The target is tellurite resistance protein TerB from Stackebrandtia albiflava.

Target sequence: MIDLPLTRALVELVLFIDQSDEEVVDPDAAANCMHSLAGGFDRLDGQQRVEIAELLRVVASEQRDASSRRRVNDLVHELGLSA

Starting nanobody, numbered sequentially along the chain: EVQLVESGGGLVQAGDSLRLSCTASGRTGRIKAVAWFRQAPGKEREFVSVIRRSGGSTDYADSVRGRFSISADSAKNTVYLQMNSLKPEDTAVYYCAVANEVRLLDTWPDDYFDHWGQGTQVTVSS

Co-folded model of the target and the binder:
Amino acid sequence: MIDLPLTRALVELVLFIDQSDEEVVDPDAAANCMHSLAGGFDRLDGQQRVEIAELLRVVASEQRDASSRRRVNDLVHELGLSA
Amino acid sequence: EVQLVESGGGLVQAGDSLRLSCTASGRTGRIKAVAWFRQAPGKEREFVSVIRRSGGSTDYADSVRGRFSISADSAKNTVYLQMNSLKPEDTAVYYCAVANEVRLLDTWPDDYFDHWGQGTQVTVSS
């Protein structure tokens, strides 16, 4: 069962990838990681997609800065979770 | 912080070519994509082209595909837009923009981009 703590952990890793300079996370590695993440979401059914999208929106509201909130909200579309 | 400077704009005749440059300075290590947008008088800003840092893949708006070519020189922190077979409808201010996030989708809305240049004018007379 995907829940809010697991969703927060996922978002922390995504933001780490985005906030890291190329010396810490190579751009090709960043892209590969994000594509692998998206592939993992392909197995979700419609109800699971709604649940995760809602959890991502909650986690977005928890972010203190505007760019992090925007990024987390964008994940709904980027991961194919929107209706 | 990142700063972007566009150059290479000017007044040309239909059928001519121009090459625009976008040079990035400051904290450039987070950049994941560099794009060109344009805004004609009285119109909304529209996507022109993008190059991804990862793999160097490129994409283009349909109106410019086959005529424009985007490329990068990472040693100079510079992205180029080669514009061939220019038409009067290409007249616009051209902006470069950068984003720090990996984009999984093939659509490039302007709110995806974190930093923007001041723009360079391209005018194509008939």

All structures and outcomes here are computed by a model, and none is measured in an experiment.

Problem. How does the starting nanobody fare with leucine in place of Arg30, in CDR1?

Solution. The substitution is predicted to be neutral. Arginine packs on target Gln19 and hydrogen-bonds to its backbone, whereas leucine rests against target Ser20 and Asp21. Binder Arg27 loses its salt bridge to Asp21, but binder Lys32 gains a hydrogen bond to the target's Asp18 backbone, perhaps balancing the losses. The starting design remains the current lead.

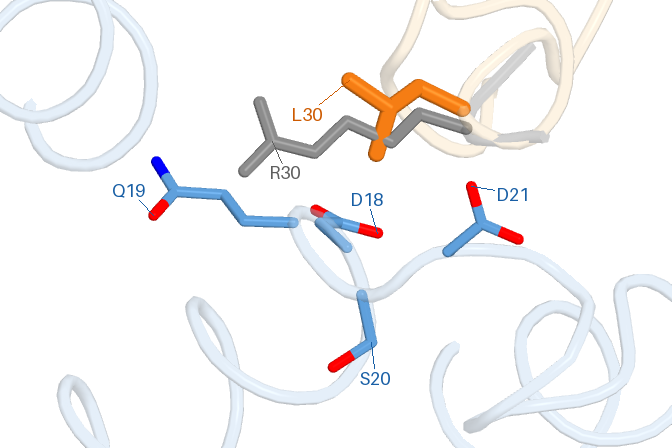
Leucine in place of Arg30 near target Asp18 to Asp21, with the old side chain gray, the new one orange and target residues blue. Each close-up shows one of several predicted models, with close polar atoms joined by dashes; some don't hold up in repeat predictions, and the text doesn't count them.

Problem. What follows from aspartate in place of Leu105 and glutamate in place of Asp111, both in CDR3?

Solution. Predicted binding is reduced, and the variant is dropped. Leu105 packs on target His77 and Glu78, and the Asp111 backbone hydrogen-bonds to target Arg70. The variant cannot be placed reliably. A carboxylate beside Glu78 may be repelled, though neither substitution is tested alone.

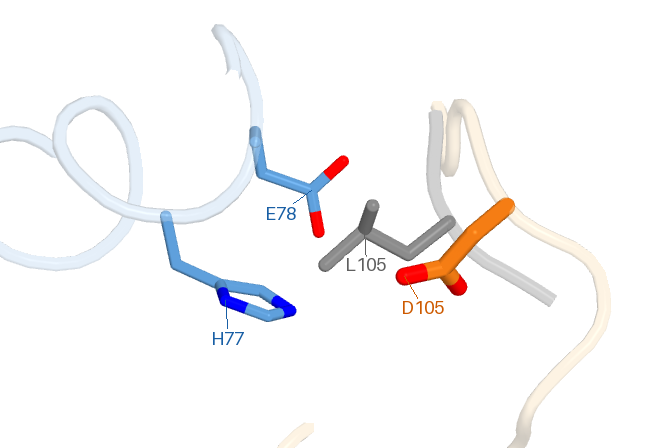
Aspartate in place of Leu105, beside target His77 and Glu78.

Problem. What happens with alanine in place of Ser54 in CDR2, plus arginine in place of Glu101 and phenylalanine in place of Tyr112 in CDR3?

Solution. Computed binding goes up, making this the current lead. Position 101 trades a salt bridge with target Arg70 for one with target Asp74, although it now lies near the like charges of Arg70 and Arg71. Ala54 gives up serine's hydrogen bond to target Asp28, and either ring at 112 only grazes the target. Binder Val102 and Leu104 also lose backbone hydrogen bonds, so the contacts do not readily explain the gain.

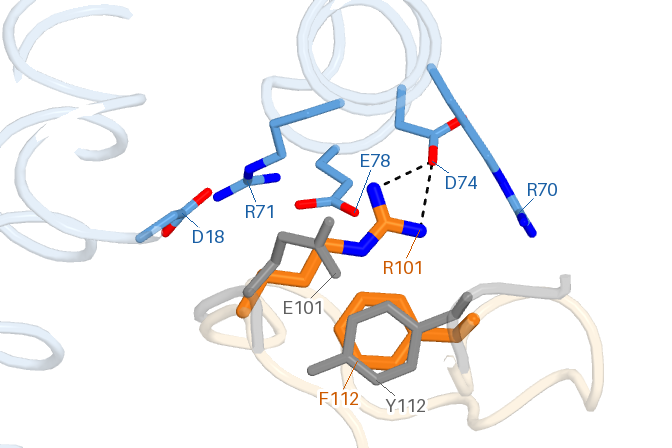
Arginine in place of Glu101 and phenylalanine in place of Tyr112, with target Arg70, Arg71, Asp74 and Glu78.

Problem. How does the current lead respond to serine in place of Ala54 and phenylalanine in place of Val102?

Solution. The variant is expected to be a much weaker binder and is set aside. Ala54 makes only light contact, while Val102 sits against target Ala30, Ala31 and Met34. No dependable pose emerges. A ring may crowd that hydrophobic patch, but the serine could contribute too.

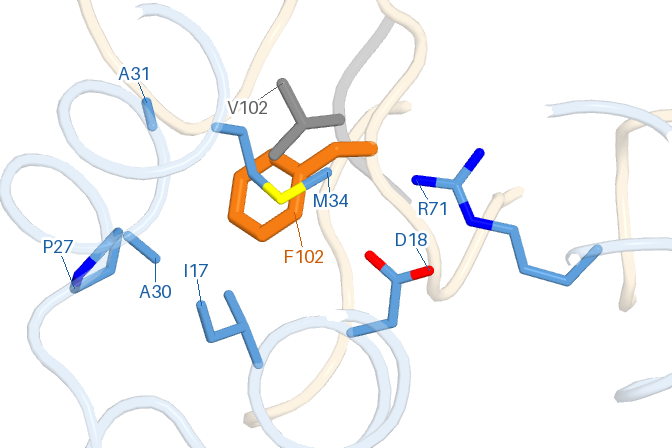
Phenylalanine in place of Val102, near target Ala30, Ala31 and Met34.

Problem. What about serine in place of Ala54, valine in place of Arg101 and threonine in place of Arg103?

Solution. Computed binding goes down sharply, so the current lead stands. The two arginines form salt bridges with target Asp74 and Glu78, respectively, which neither replacement can do. That loss may matter, but the variant's pose is too uncertain to tell.

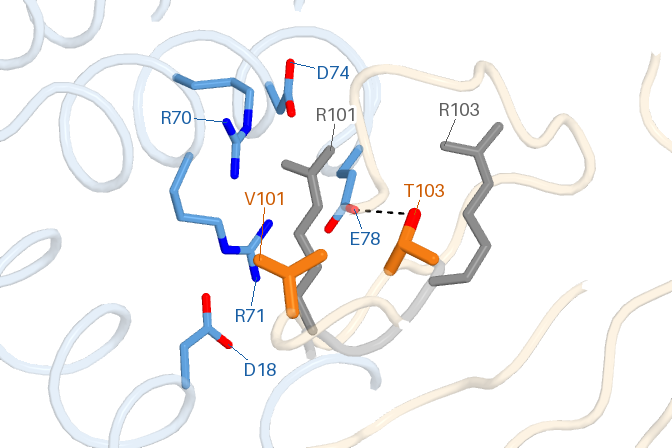
Valine in place of Arg101 and threonine in place of Arg103, near target Arg71, Asp74 and Glu78.

Problem. What is the effect of tyrosine in place of Arg30 and glutamine in place of Asn100?

Solution. The pair is predicted to be beneficial and is carried forward. Arginine packs only on target Gln19, whereas tyrosine spreads across Gln19, Ser20 and Asp21. Either amide at 100 just brushes target Asp18. Binder Lys32 gains a hydrogen bond to the Asp18 backbone, and the backbones of binder Val102 and Leu104 bond to target Asp18 and Glu78, respectively. The loops may be better seated, though neither substitution can be credited alone.

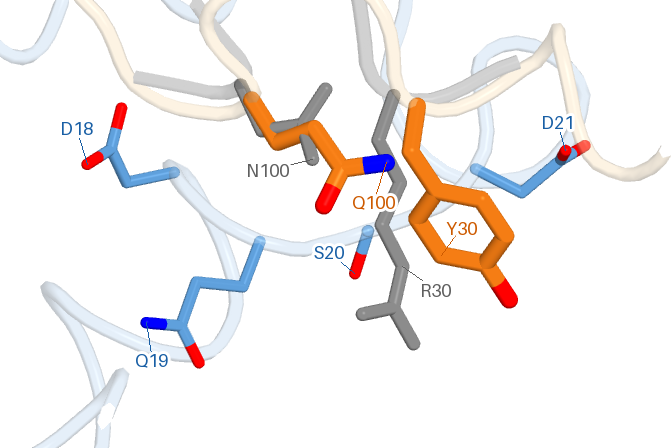
Tyrosine in place of Arg30 and glutamine in place of Asn100, with target Asp18 to Asp21.

Problem. What does aspartate in place of Leu104 do?

Solution. It is predicted to be strongly deleterious and is not kept. Leucine packs on target Met34, His35 and Glu78, with a backbone hydrogen bond to Glu78. The variant finds no reliable pose, probably because aspartate removes hydrophobic surface and brings negative charge close to that glutamate.

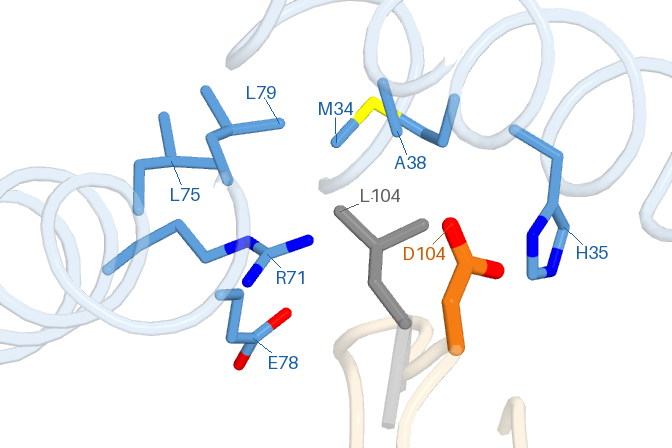
Aspartate in place of Leu104, overlaid on the earlier pose near target Met34, His35 and Glu78.

Problem. How does asparagine in place of Arg101 compare?

Solution. Predicted binding is improved, and this variant becomes the current lead. Arginine forms a salt bridge with target Asp74 but lies close to the positive Arg70. Asparagine instead hydrogen-bonds to target Asp18 and packs on Asp18 and Arg71, while binder Arg103 gains packing on target Glu78. A small neutral amide plausibly suits these mixed charges by bonding without repulsion.

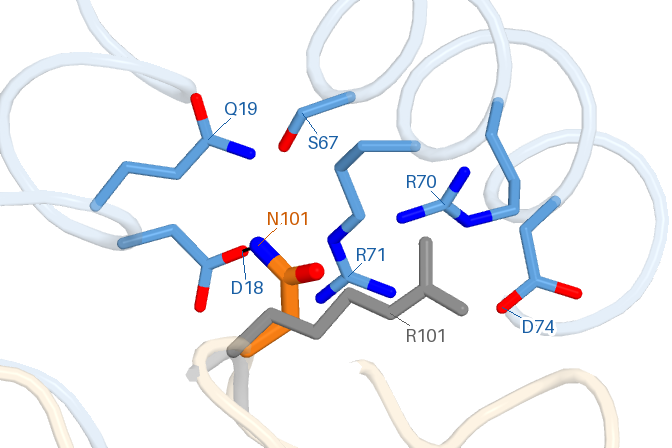
Asparagine in place of Arg101, among target Asp18, Arg70, Arg71 and Asp74.

Problem. What results from glutamine in place of Val102, isoleucine in place of Leu105 and leucine in place of Phe112?

Solution. The combination is expected to reduce affinity greatly and is dropped. Gln102 touches only target Asp18, losing valine's packing on target Ala30, Ala31 and Met34 and its backbone bonds to Asp18 and Arg71. Ile105 keeps leucine's contacts, and position 112 stays peripheral. Binder Asn101 shifts its hydrogen bonding from Asp18 to target Gln19 and Ser67. The losses at 102 are the likeliest cause.

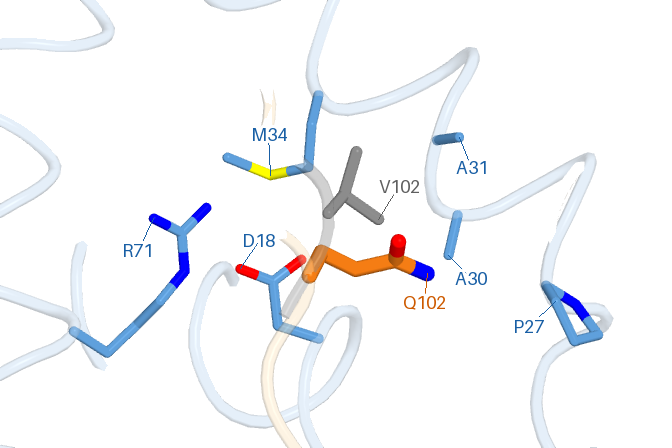
Glutamine in place of Val102, with target Asp18, Ala30, Ala31, Met34 and Arg71.

Problem. How does a variant fare with histidine in place of Tyr30, serine in place of Ala54 and proline in place of Leu104?

Solution. Predicted binding is greatly reduced, leaving the current lead as it is. Tyr30 covers target Gln19 to Asp21, Ala54 now rests on target Asp28, and Leu104 both packs and bonds to target Glu78. Proline has no backbone NH and restricts loop shape, making it a suspect, but no trustworthy pose is available to check.

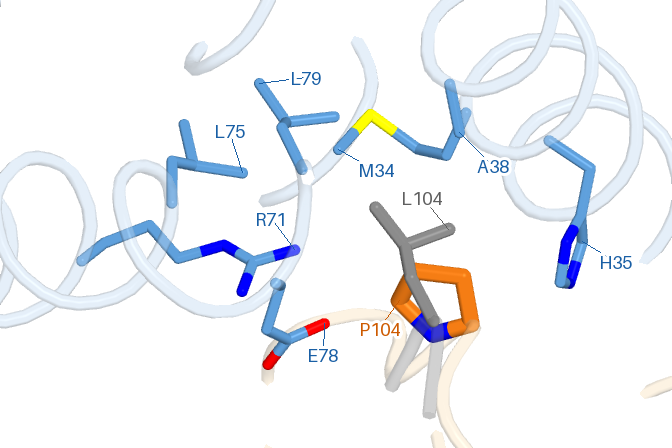
Proline in place of Leu104, overlaid on the earlier pose near target Met34, His35 and Glu78.

Problem. What happens with valine in place of Ala54?

Solution. Computed binding goes down steeply, and alanine stays. Its methyl group lies against target Asp28, whereas the valine variant has no well-defined pose. Since both serine and alanine can be accommodated here, the branched side chain is probably too bulky.

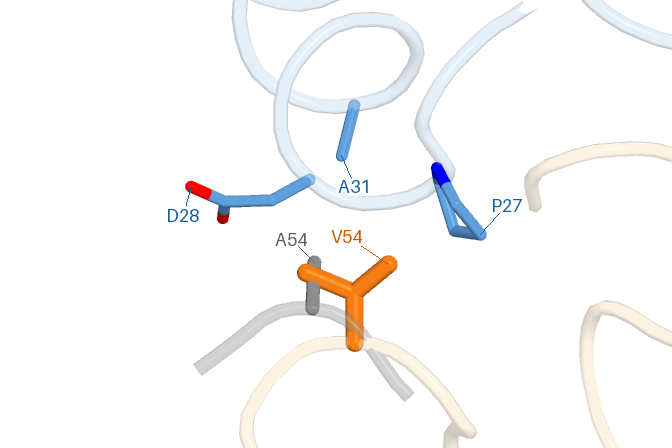
Valine in place of Ala54, beside target Pro27, Asp28 and Ala31.

Problem. What comes of asparagine in place of Gly29 and asparagine in place of Val102?

Solution. A far weaker binder is expected, so neither is kept. Gly29 makes a backbone-to-backbone hydrogen bond with target Glu22, and Val102 covers the target's hydrophobic patch. The variant cannot be positioned with confidence. A polar amide probably suits that patch poorly, though losing glycine's flexibility may also count.

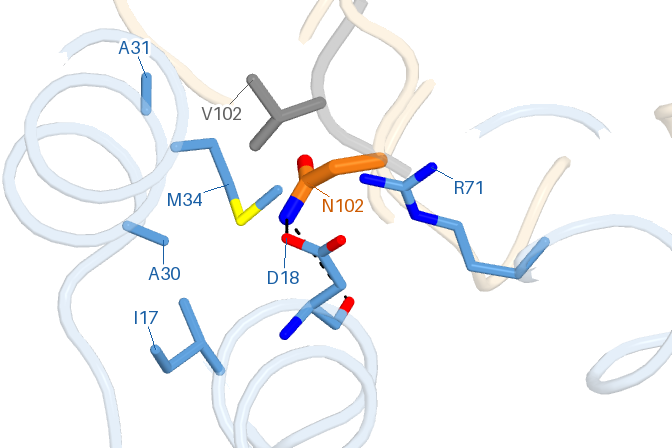
Asparagine in place of Val102, near target Ala30, Ala31 and Met34.

Problem. What does phenylalanine in place of Val102 do on its own?

Solution. It is predicted to be deleterious, and valine stays. The backbone bonds to target Asp18 and Arg71 survive, but the ring leaves target Ala30 and packs on Ala31, Met34 and His35. Binder Leu104 gains contact with target Leu79, while binder Ala54 and Arg103 lose packing. The larger side chain seems to unsettle the surrounding fit.

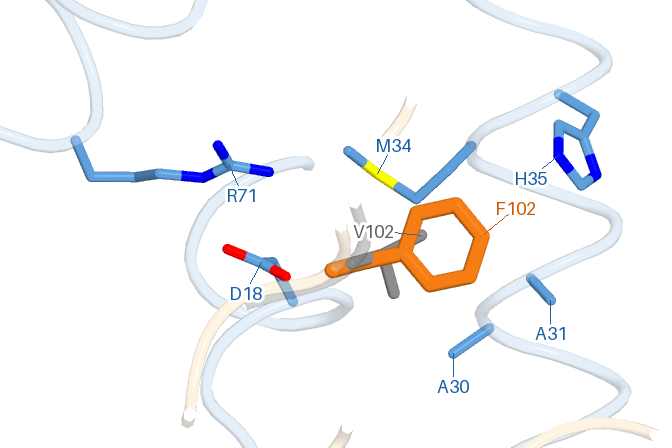
Phenylalanine in place of Val102, with target Ala30, Ala31, Met34 and His35.

Problem. What is the effect of glycine in place of Asp114, in CDR3?

Solution. Predicted binding is reduced, so the current lead is retained. Aspartate only skims target Arg70, and glycine makes no lasting contact. So small a difference explains little, although charge attraction or loop rigidity may be lost.

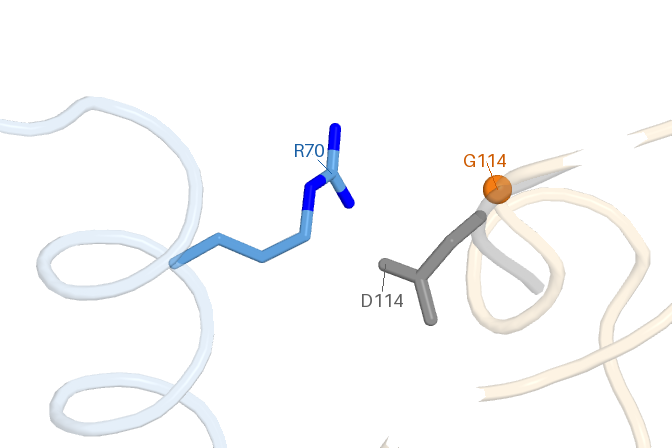
Glycine in place of Asp114, near target Arg70.

Problem. How does phenylalanine in place of Asn101 compare?

Solution. The variant is expected to be a much weaker binder and is discarded. The ring packs on target Asp18, Gln19, Ser67 and Arg71 but cannot make asparagine's hydrogen bond to Asp18. Wider contact apparently does not pay for covering polar groups without bonding to them.

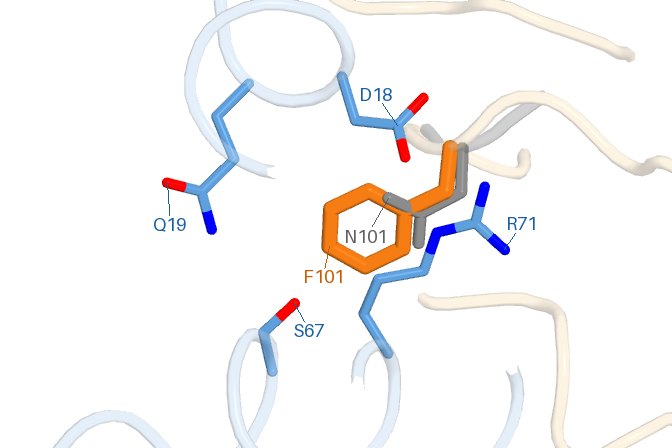
Phenylalanine in place of Asn101, among target Asp18, Gln19, Ser67 and Arg71.

Problem. What follows from tyrosine in place of Gly29, phenylalanine in place of Tyr30 and valine in place of Phe112?

Solution. Computed binding goes far down, and the current lead holds. Gly29 and Tyr30 engage the target from Gln19 to Glu22, while Phe112 hardly reaches it. The variant yields no convincing pose. A ring at 29 may distort CDR1, but the three effects cannot be separated.

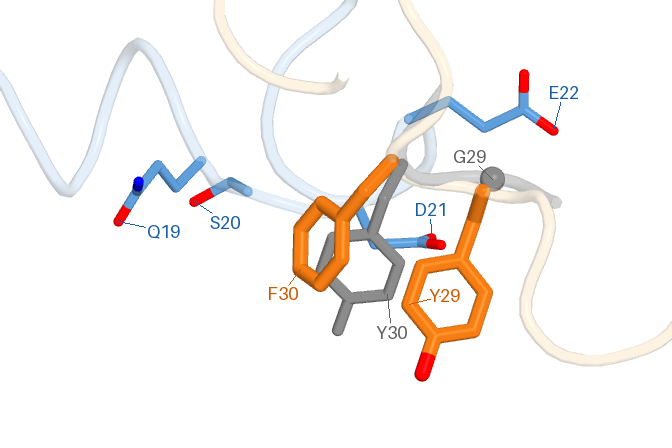
Tyrosine in place of Gly29 and phenylalanine in place of Tyr30, overlaid on the earlier pose beside target Gln19 to Glu22.

Problem. What happens with serine in place of Tyr30?

Solution. Predicted binding is essentially unchanged, and tyrosine stays. Serine gives up the packing on target Gln19 to Asp21, only grazing Asp21. Binder Arg27, however, gains a salt bridge with Asp21 and a hydrogen bond to the Gln19 backbone, which may compensate.

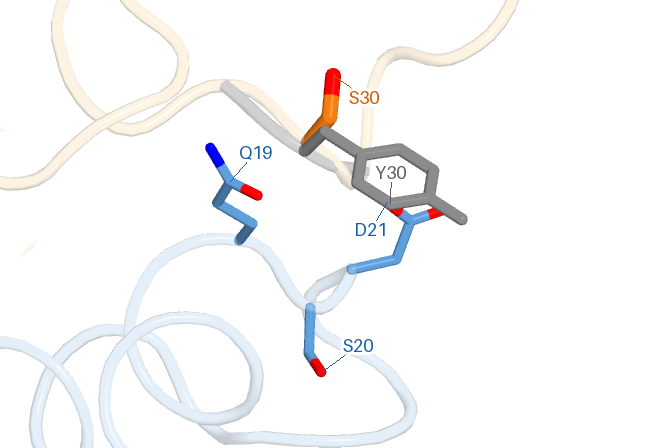
Serine in place of Tyr30, beside target Gln19, Ser20 and Asp21.

Problem. What about asparagine in place of Gly29 and glycine in place of Val102?

Solution. The pair is predicted to be highly deleterious and is dropped. Asn29 keeps the backbone bond to target Glu22 and adds packing on Asp21. Gly102 keeps its backbone bonds but leaves target Ala30, Ala31 and Met34 uncovered, and binder Tyr30 and Lys32 each lose a contact. The missing valine side chain is the likelier cause, suggesting that backbone bonds alone are insufficient.

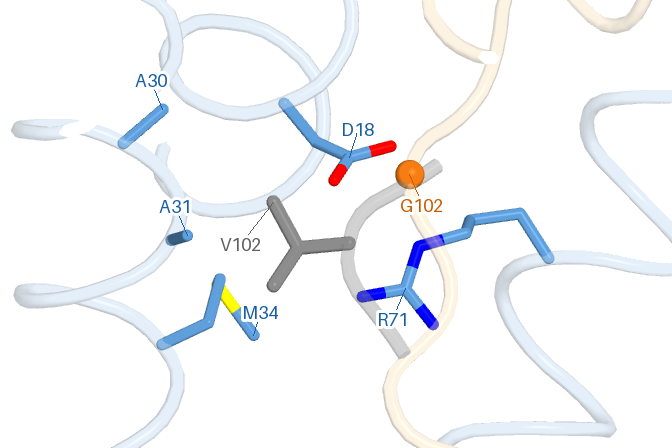
Glycine in place of Val102, with target Asp18, Ala30, Ala31, Met34 and Arg71.

Problem. How does a variant fare with lysine in place of Arg53, glutamine in place of Leu104 and tryptophan in place of Phe112?

Solution. These substitutions are expected to reduce affinity severely and are not kept. Arg53 forms a salt bridge with target Glu22 and packs on Pro27, Leu104 lies on target Met34 and His35, and Phe112 is marginal. The variant's pose is unreliable. Polarity at 104 may hurt, as it seems to with aspartate, but the other changes could share responsibility.

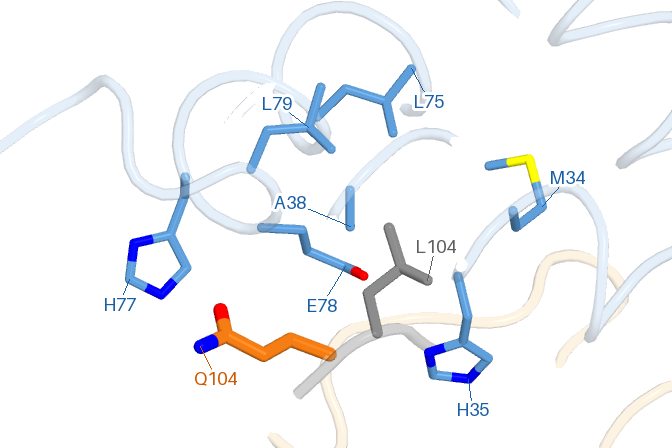
Glutamine in place of Leu104, overlaid on the earlier pose near target Met34, His35 and Glu78.

The best design overall is the variant that introduces Asn101, which also carries Tyr30, Ala54, Gln100 and Phe112. Its interface is modelled with confidence, and its predicted binding is greatly improved over the start.

Final sequence: EVQLVESGGGLVQAGDSLRLSCTASGRTGYIKAVAWFRQAPGKEREFVSVIRRAGGSTDYADSVRGRFSISADSAKNTVYLQMNSLKPEDTAVYYCAVAQNVRLLDTWPDDFFDHWGQGTQVTVSS

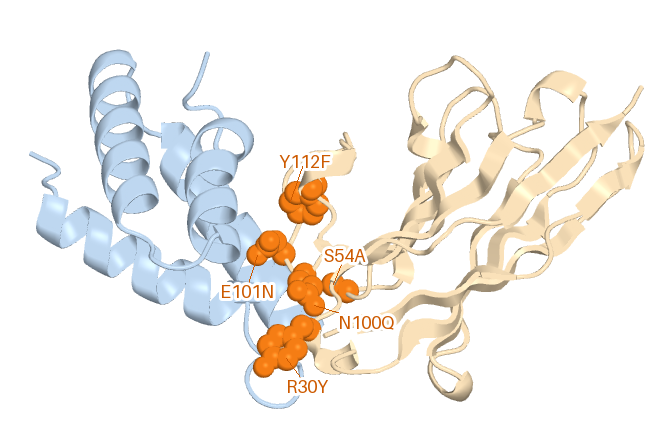
The final complex, with the target pale blue, the binder pale orange and side chains that differ from the start as orange spheres.

Against TerB, the predictions favor a hydrophobic CDR3 core with polar support. Binder Val102 supplies a compact side chain for target Ala30, Ala31 and Met34, along with backbone bonds to Asp18 and Arg71. Binder Leu104 covers target Met34 and His35, and Leu105 lies on target His77 and Glu78. Position 101 does best with a small neutral amide bonding to target Asp18, while binder Arg103 pairs with target Asp74 and Glu78.

In the other loops, the favored design keeps position 54 small beside target Asp28, which also bonds to the binder's Gly55 backbone. Binder Arg53 and Gly29 hold target Glu22, and binder Lys32 bonds to the target backbone at Asp18 and Ser20. Position 30 tolerates varied side chains.

Single substitutions argue against a ring at 101 or 102, aspartate at 104, valine at 54 and glycine at 114. Combined variants argue, less firmly, against glycine or polar residues at 102, replacing Gly29, and negative charge at 105.